# Covering a Strand Edge and Its Helix: A Minibinder for a Bacterial Dehydratase

## The target surface

The binder covers a mixed surface: the exposed edge of a strand, a tryptophan in a nearby loop, a few scattered lysines, and one face of a helix near the chain's end. The target is a putative pterin-4-alpha-carbinolamine dehydratase from bacteria. Structures and binding outcomes alike are computed here, and only experiments could confirm them.

Target sequence: MTLKEKTCIPCKEGIDPLQKEHYSPLLSQLEHGWNVVDEKYLEKTFLFKNFEIALEFTNRIGEIAENEGHHPDIFLSWGKVVVTLFTHKINGLSESDFILASKLEAPFQECQN

Starting binder, 63 residues: NYMLFTEEVIDGRRYAVAYLYIENENGEPVEELEIYIPIDADEREAIEELFDLAEEIFDLLLQ

On the target, K44 to L47 form the strand, with F48 and K49 just after it. W78 sits in a loop, K80 in another strand, and F108, Q109 and Q112 in the helix. H32 and G33 lie in a loop to one side.

The binder's strand 1 runs along the target's strand, where F5 pairs backbone to backbone with L47. Beside F5, L4 reaches the target's F108 and Q109. The binder's helix 1 lays I47 and F51 over the target's L47, while its E43 and E55 form salt bridges with K80 and K49. This starting design is the first incumbent, the design each mutant has to beat.

## The first residue and the face of helix 1

Substitution N1G: set against the incumbent, this mutant is predicted to match it. N1 lies in a loop at the start of the binder and has no steady contact with the target. G1 has none either, so there is little here for the edit to disturb. The incumbent stays.

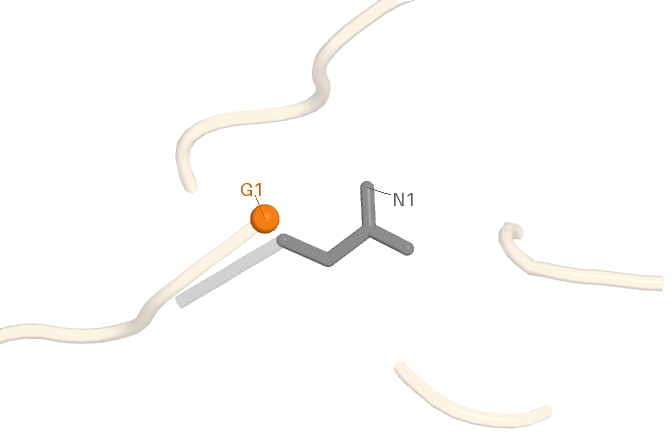
Close-up of N1G, with the old side chain in gray and the new one in orange; target residues would be blue, but none is close enough to be drawn. Here and below, any dashes link polar atoms that lie close in one sampled model; the text follows the consensus of the predictions, so the two can differ.

Let's talk about E55R, on helix 1. It is not expected to change binding to the target. The binder's E55 forms a salt bridge with the target's K49. R55 carries the same positive charge as that lysine, so the bridge is gone and no steady contact replaces it. The even result suggests that this salt bridge contributes little. The edit is not carried forward.

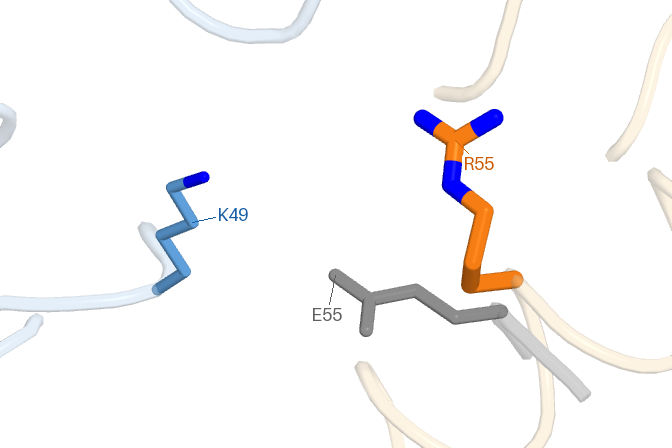
Close-up of E55R beside the target's K49.

The E48K variant's engagement with the target likely remains steady. E48, also on helix 1, rests against the target's W78, and K48 does the same. Both side chains have a flexible carbon stretch that can lie on an aromatic ring, which may be why reversing the charge matters so little. E7 also gains a backbone pairing with the target's T45, without a predicted benefit. The incumbent is unchanged.

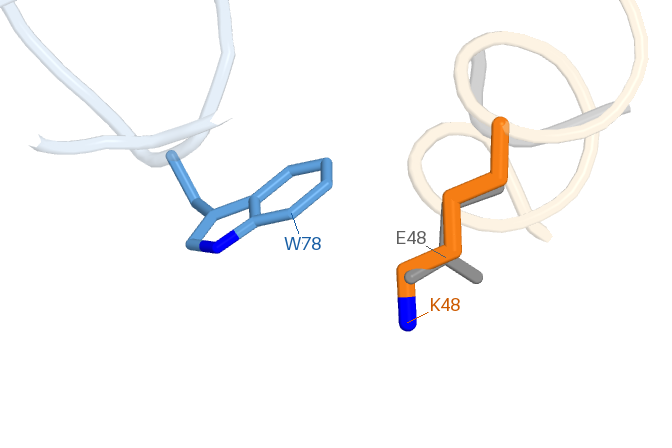
Close-up of E48K beside the target's W78.

Substitution F51Y: this mutant is predicted to rank level with the incumbent. On helix 1, F51 packs against the target's L47, F48 and K49. Y51 keeps its packing on F48 and K49, and its side chain adds hydrogen bonds to the backbone of L47 and K49 and to Q112. Those extra bonds bring no predicted gain, perhaps because the ring was already doing most of the work. F51 stays.

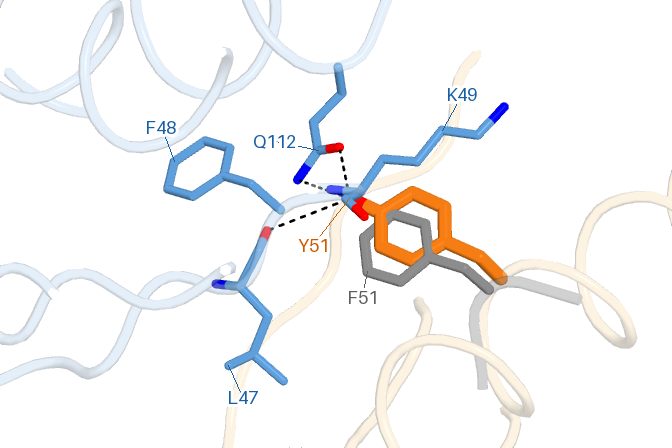
Close-up of F51Y with the target's L47, F48, K49 and Q112.

## Strands 1 and 2, with helix 1 alongside

Let's talk about F5L. Its predicted effect on binding is neutral. F5 sits in strand 1, paired with the backbone of the target's L47 and packed on L47 and Q112. L5 keeps all of that and adds a backbone hydrogen bond to Q112. Nearby, T6 swaps its hydrogen bond to the backbone of T45 for packing on F108, and E7 gains contacts with T45 and L47. Leucine is still nonpolar, so it plausibly fills the same role. F5 stays in the incumbent.

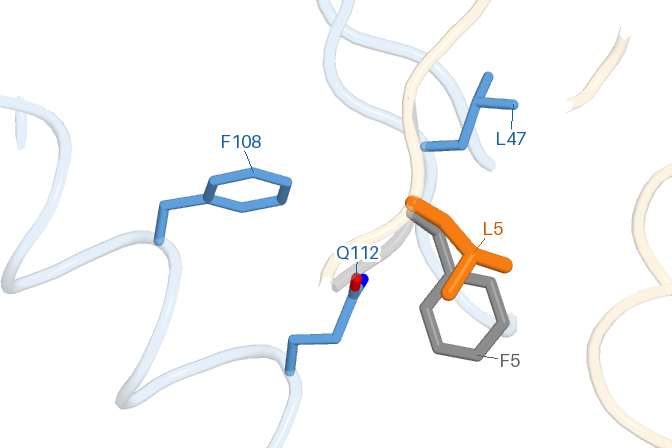
Close-up of F5L with the target's L47, F108 and Q112.

The I47F variant's engagement with the target likely holds steady. I47, on helix 1, touches the target's L47 and W78. The larger F47 keeps L47 but loses W78, and the binder's E48 loses W78 as well. Since the prediction doesn't move, that tryptophan contact may be worth less than it looks. The edit is set aside.

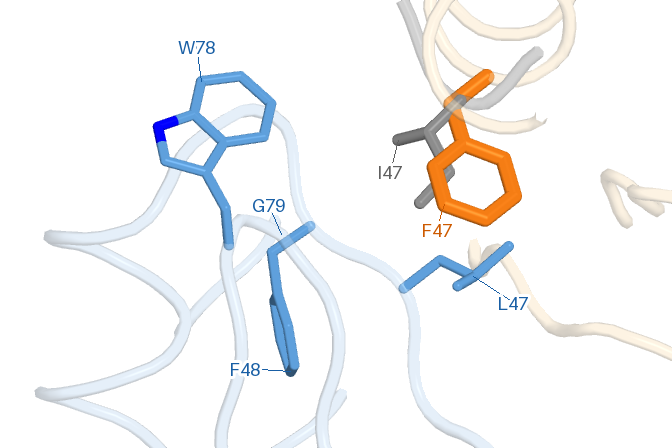
Close-up of I47F with the target's L47, F48, W78 and G79.

Substitution E8D: against the incumbent, no difference is predicted. E8, in strand 1, only grazes the target's H32. D8 carries the same charge on a shorter side chain and makes no steady contact. Losing so faint a touch plausibly costs nothing. E8 remains.

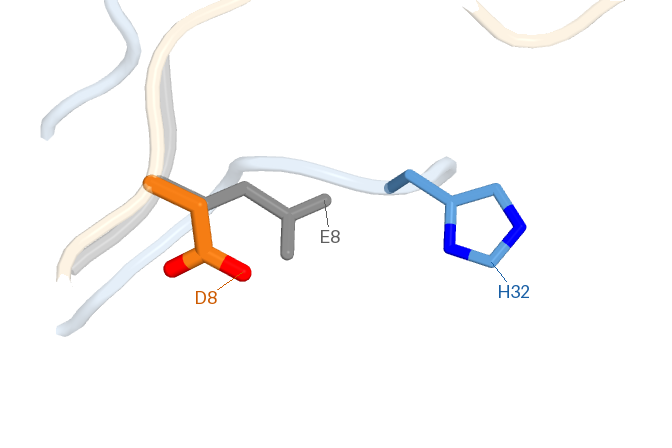
Close-up of E8D beside the target's H32.

Let's talk about A16G, in strand 2. It is predicted to help binding by a large margin. The edited position explains little of this, since A16 and G16 both make only a slight contact with the target's L47. The visible changes are in strand 1: L4 now also reaches Q112, and E7 pairs with the backbone of T45 and packs on L47, while F5 lets go of Q112. Removing a side chain may let the strands settle differently, but these contacts don't account for so large a gain. A16G is carried forward, and the mutant becomes the incumbent.

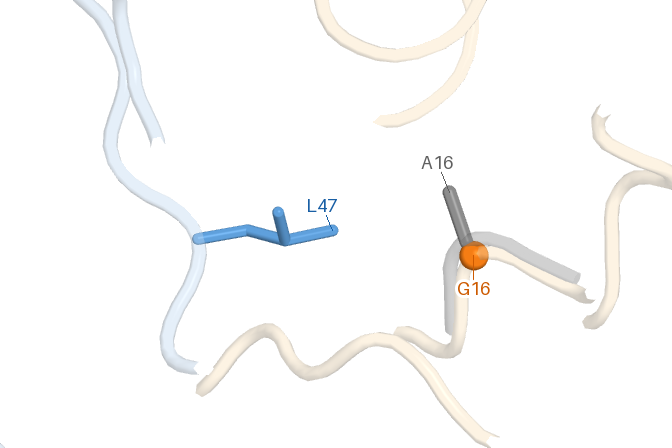
Close-up of A16G beside the target's L47.

## Helix 1 again, and strand 3

The I47M variant's engagement with the target likely stays as it was. In the new incumbent, I47 still packs on the target's L47 and W78. M47 keeps L47 and trades W78 for G79, and E48 again loses W78. Like F47 before it, M47 is nonpolar and stays on L47, which is probably what this position needs. I47 is kept.

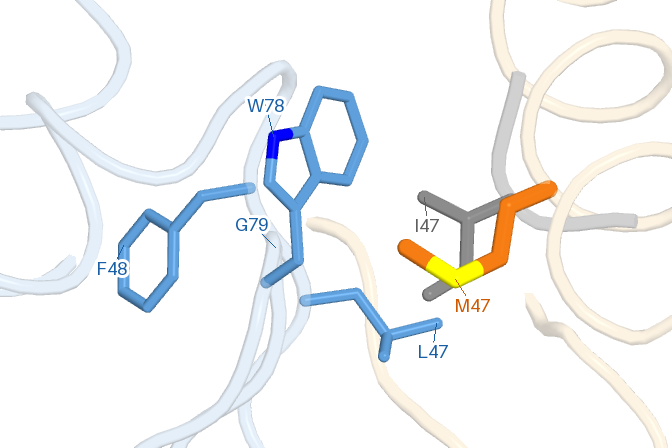
Close-up of I47M with the target's L47, F48, W78 and G79.

Substitution E32R, in strand 3: this mutant is predicted to tie with the incumbent. The binder's E32 hydrogen-bonds to the target's H32, which happens to share its number. The binder's R32 keeps that bond and also packs on the histidine. Both side chains are long and polar, so either can plausibly serve. The edit is not adopted.

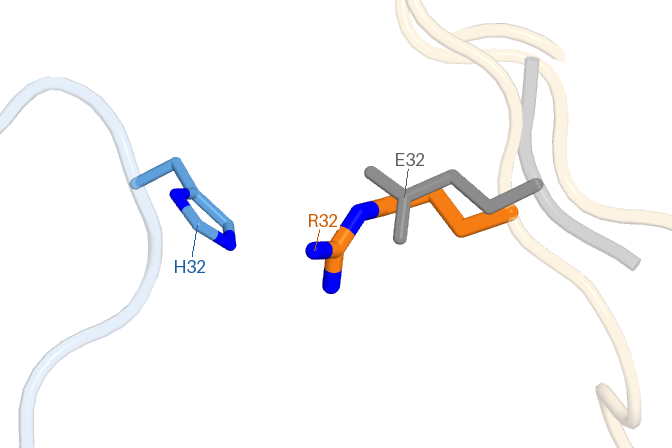
Close-up of E32R beside the target's H32.

Let's talk about F51L. It is predicted to hurt binding badly. F51 covers the target's L47, F48 and K49, and L51 holds on to K49 alone. Elsewhere F5 regains Q112, but E7 loses L47 and I47 loses W78. Y51, tested earlier in the starting design, kept the ring and held level, so the likely reason is that leucine has no aromatic ring to spread over this patch. F51 stays.

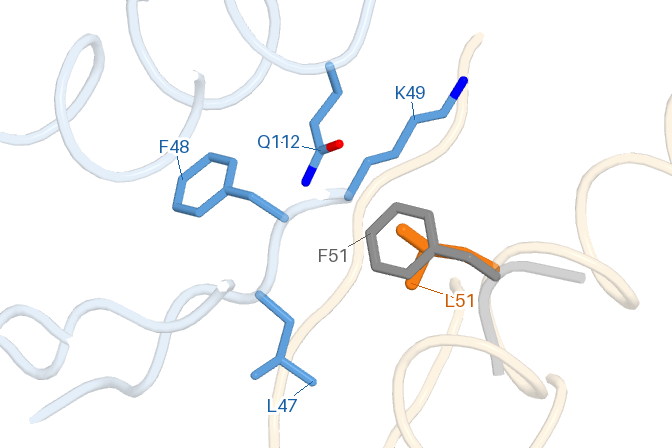
Close-up of F51L with the target's L47, F48, K49 and Q112.

## L4 and the target's helix

The L4A variant's engagement with the target likely fades. L4, in strand 1, packs on three residues of the target's helix: F108, Q109 and Q112. A4 touches only F108, and E7 loses its packing on L47. Alanine is probably too small to reach across the helix. L4 is retained.

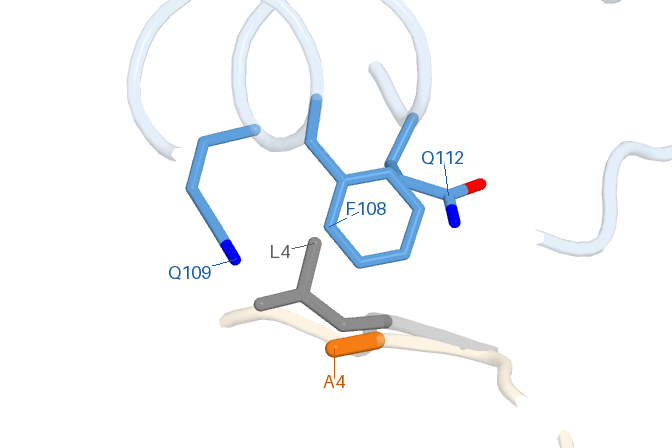
Close-up of L4A with the target's F108, Q109 and Q112.

Substitution L4I: this mutant is predicted to fall far below the incumbent. I4 has as many carbons as L4 but branches closer to the backbone. It keeps F108 and loses Q109 and Q112, while E7 loses both its backbone pairing with T45 and its packing on L47. Size is unchanged, so the shape of the side chain is the likelier problem. The incumbent stands.

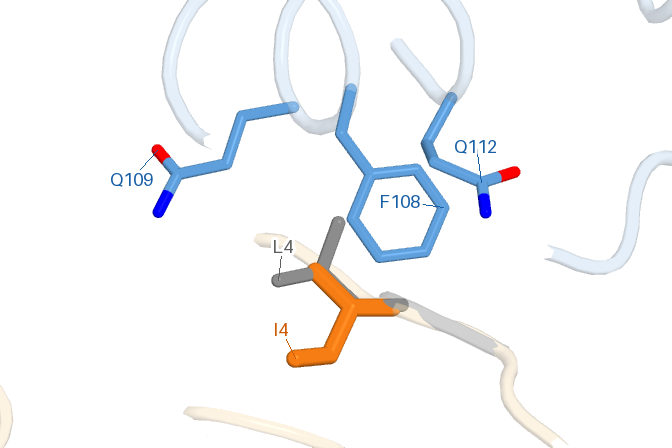
Close-up of L4I with the target's F108, Q109 and Q112.

Let's talk about L4F. It is predicted to weaken binding severely. F4 reaches the target's H32 and F108 but, like the two edits before it, gives up Q109 and Q112. Y2 also loses Q109, and E7 loses L47. The bulkier ring probably doesn't fit where leucine did. L4 stays.

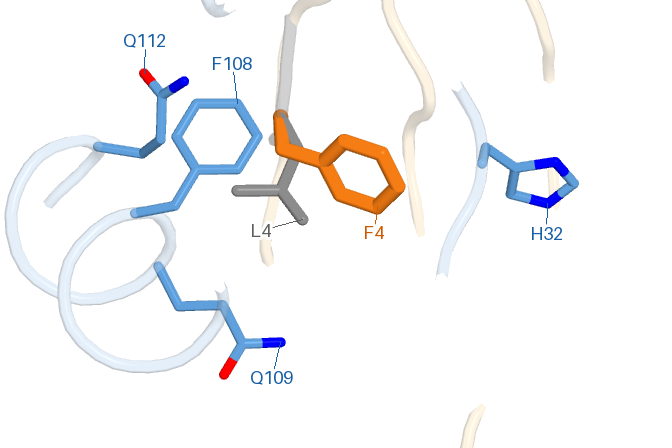
Close-up of L4F with the target's H32, F108, Q109 and Q112.

## Along strand 1, and back to strand 3

The T6Y variant's engagement with the target likely remains steady. T6 packs on the target's F108, whereas Y6 turns to H32, G33 and K44. In exchange, E7 loses its salt bridge with K80 and the binder's E32 loses its hydrogen bond to H32. New contacts and lost ones may simply offset each other. T6 is kept.

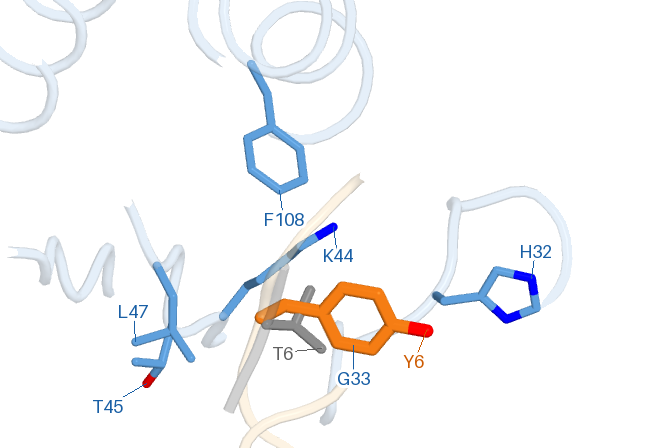
Close-up of T6Y with the target's H32, G33, K44, T45, L47 and F108.

Substitution E7L: this mutant is predicted to outperform the incumbent. E7 pairs with the backbone of the target's T45, packs on T45 and L47, and forms a salt bridge with K80. L7 keeps the pairing and the packing but gives up the bridge. A nonpolar side chain probably suits the neighboring L47 better than a charged one does. E7L joins A16G in the new incumbent.

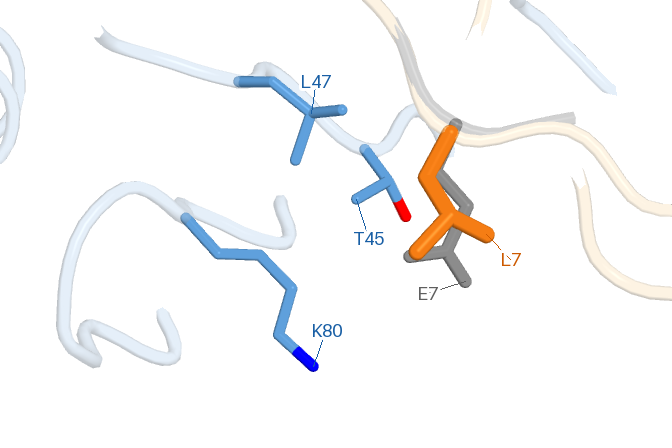
Close-up of E7L with the target's T45, L47 and K80.

Let's talk about L4V. It is predicted to hurt binding. V4 keeps F108 but loses Q109 and Q112, as every other replacement here does. Valine is smaller than leucine and probably falls short of the two glutamines. L4 stays once more.

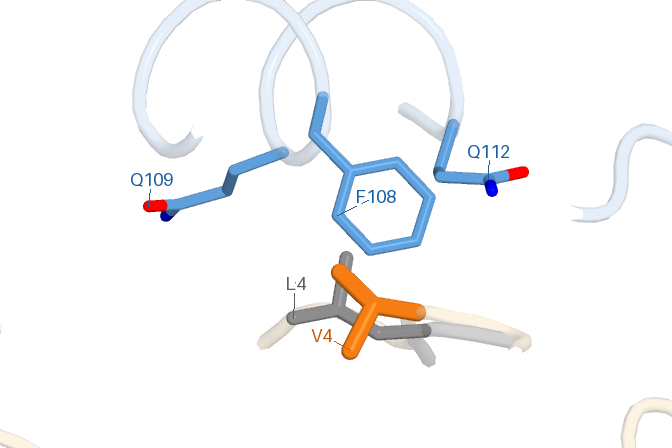
Close-up of L4V with the target's F108, Q109 and Q112.

The P29D variant's engagement with the target likely intensifies. Neither P29, in strand 3, nor D29 has a steady contact with the target. Nearby, the binder's E31 takes over from E32 the hydrogen bond to the target's H32, while I47 and E48 both lose W78. On balance these contacts don't explain the gain. P29D is carried forward, giving a new incumbent.

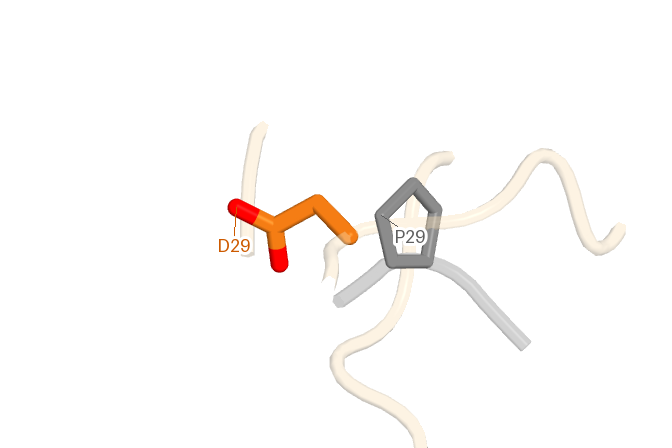
Close-up of P29D, where no target residue is close enough to be drawn.

## The final complex

The last incumbent is the overall best. It carries A16G, E7L and P29D, and is predicted to bind far better than the starting design.

Final binder: NYMLFTLEVIDGRRYGVAYLYIENENGEDVEELEIYIPIDADEREAIEELFDLAEEIFDLLLQ

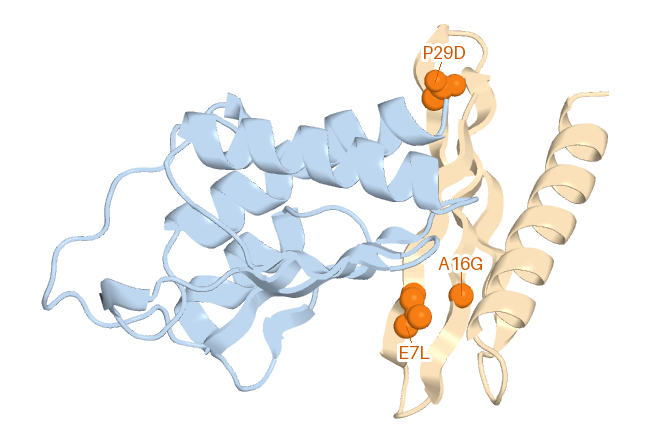
The whole final complex, with the target in pale blue, the binder in pale orange, and the side chains that differ from the start as orange spheres.

## What this target wants from a binder

The predictions favor a strand laid along the target's T45 and L47, with nonpolar side chains facing it. At position 7, leucine is preferred to glutamate even at the cost of a salt bridge with K80, though only that one swap is tried. Position 5 accepts phenylalanine or leucine.

Position 4 is the strictest. It wants leucine, the only residue tried that packs on F108, Q109 and Q112 together. Alanine and valine are predicted to be worse, isoleucine and phenylalanine far worse.

On helix 1, position 51 wants an aromatic ring over F48 and K49. Phenylalanine and tyrosine both serve, and leucine is best avoided. Position 47 needs only a nonpolar side chain on L47, and isoleucine, methionine and phenylalanine all do. Its contact with W78 seems optional, since the final design lacks it.

Charge appears to matter less than fit. The salt bridge from E55 to K49 can go without a predicted penalty. The one from E43 to K80 persists in the final design, but no edit tests it.

Finally, glycine at 16 and aspartate at 29 are worth keeping, although their contacts don't show why they help. A position can matter without touching the target.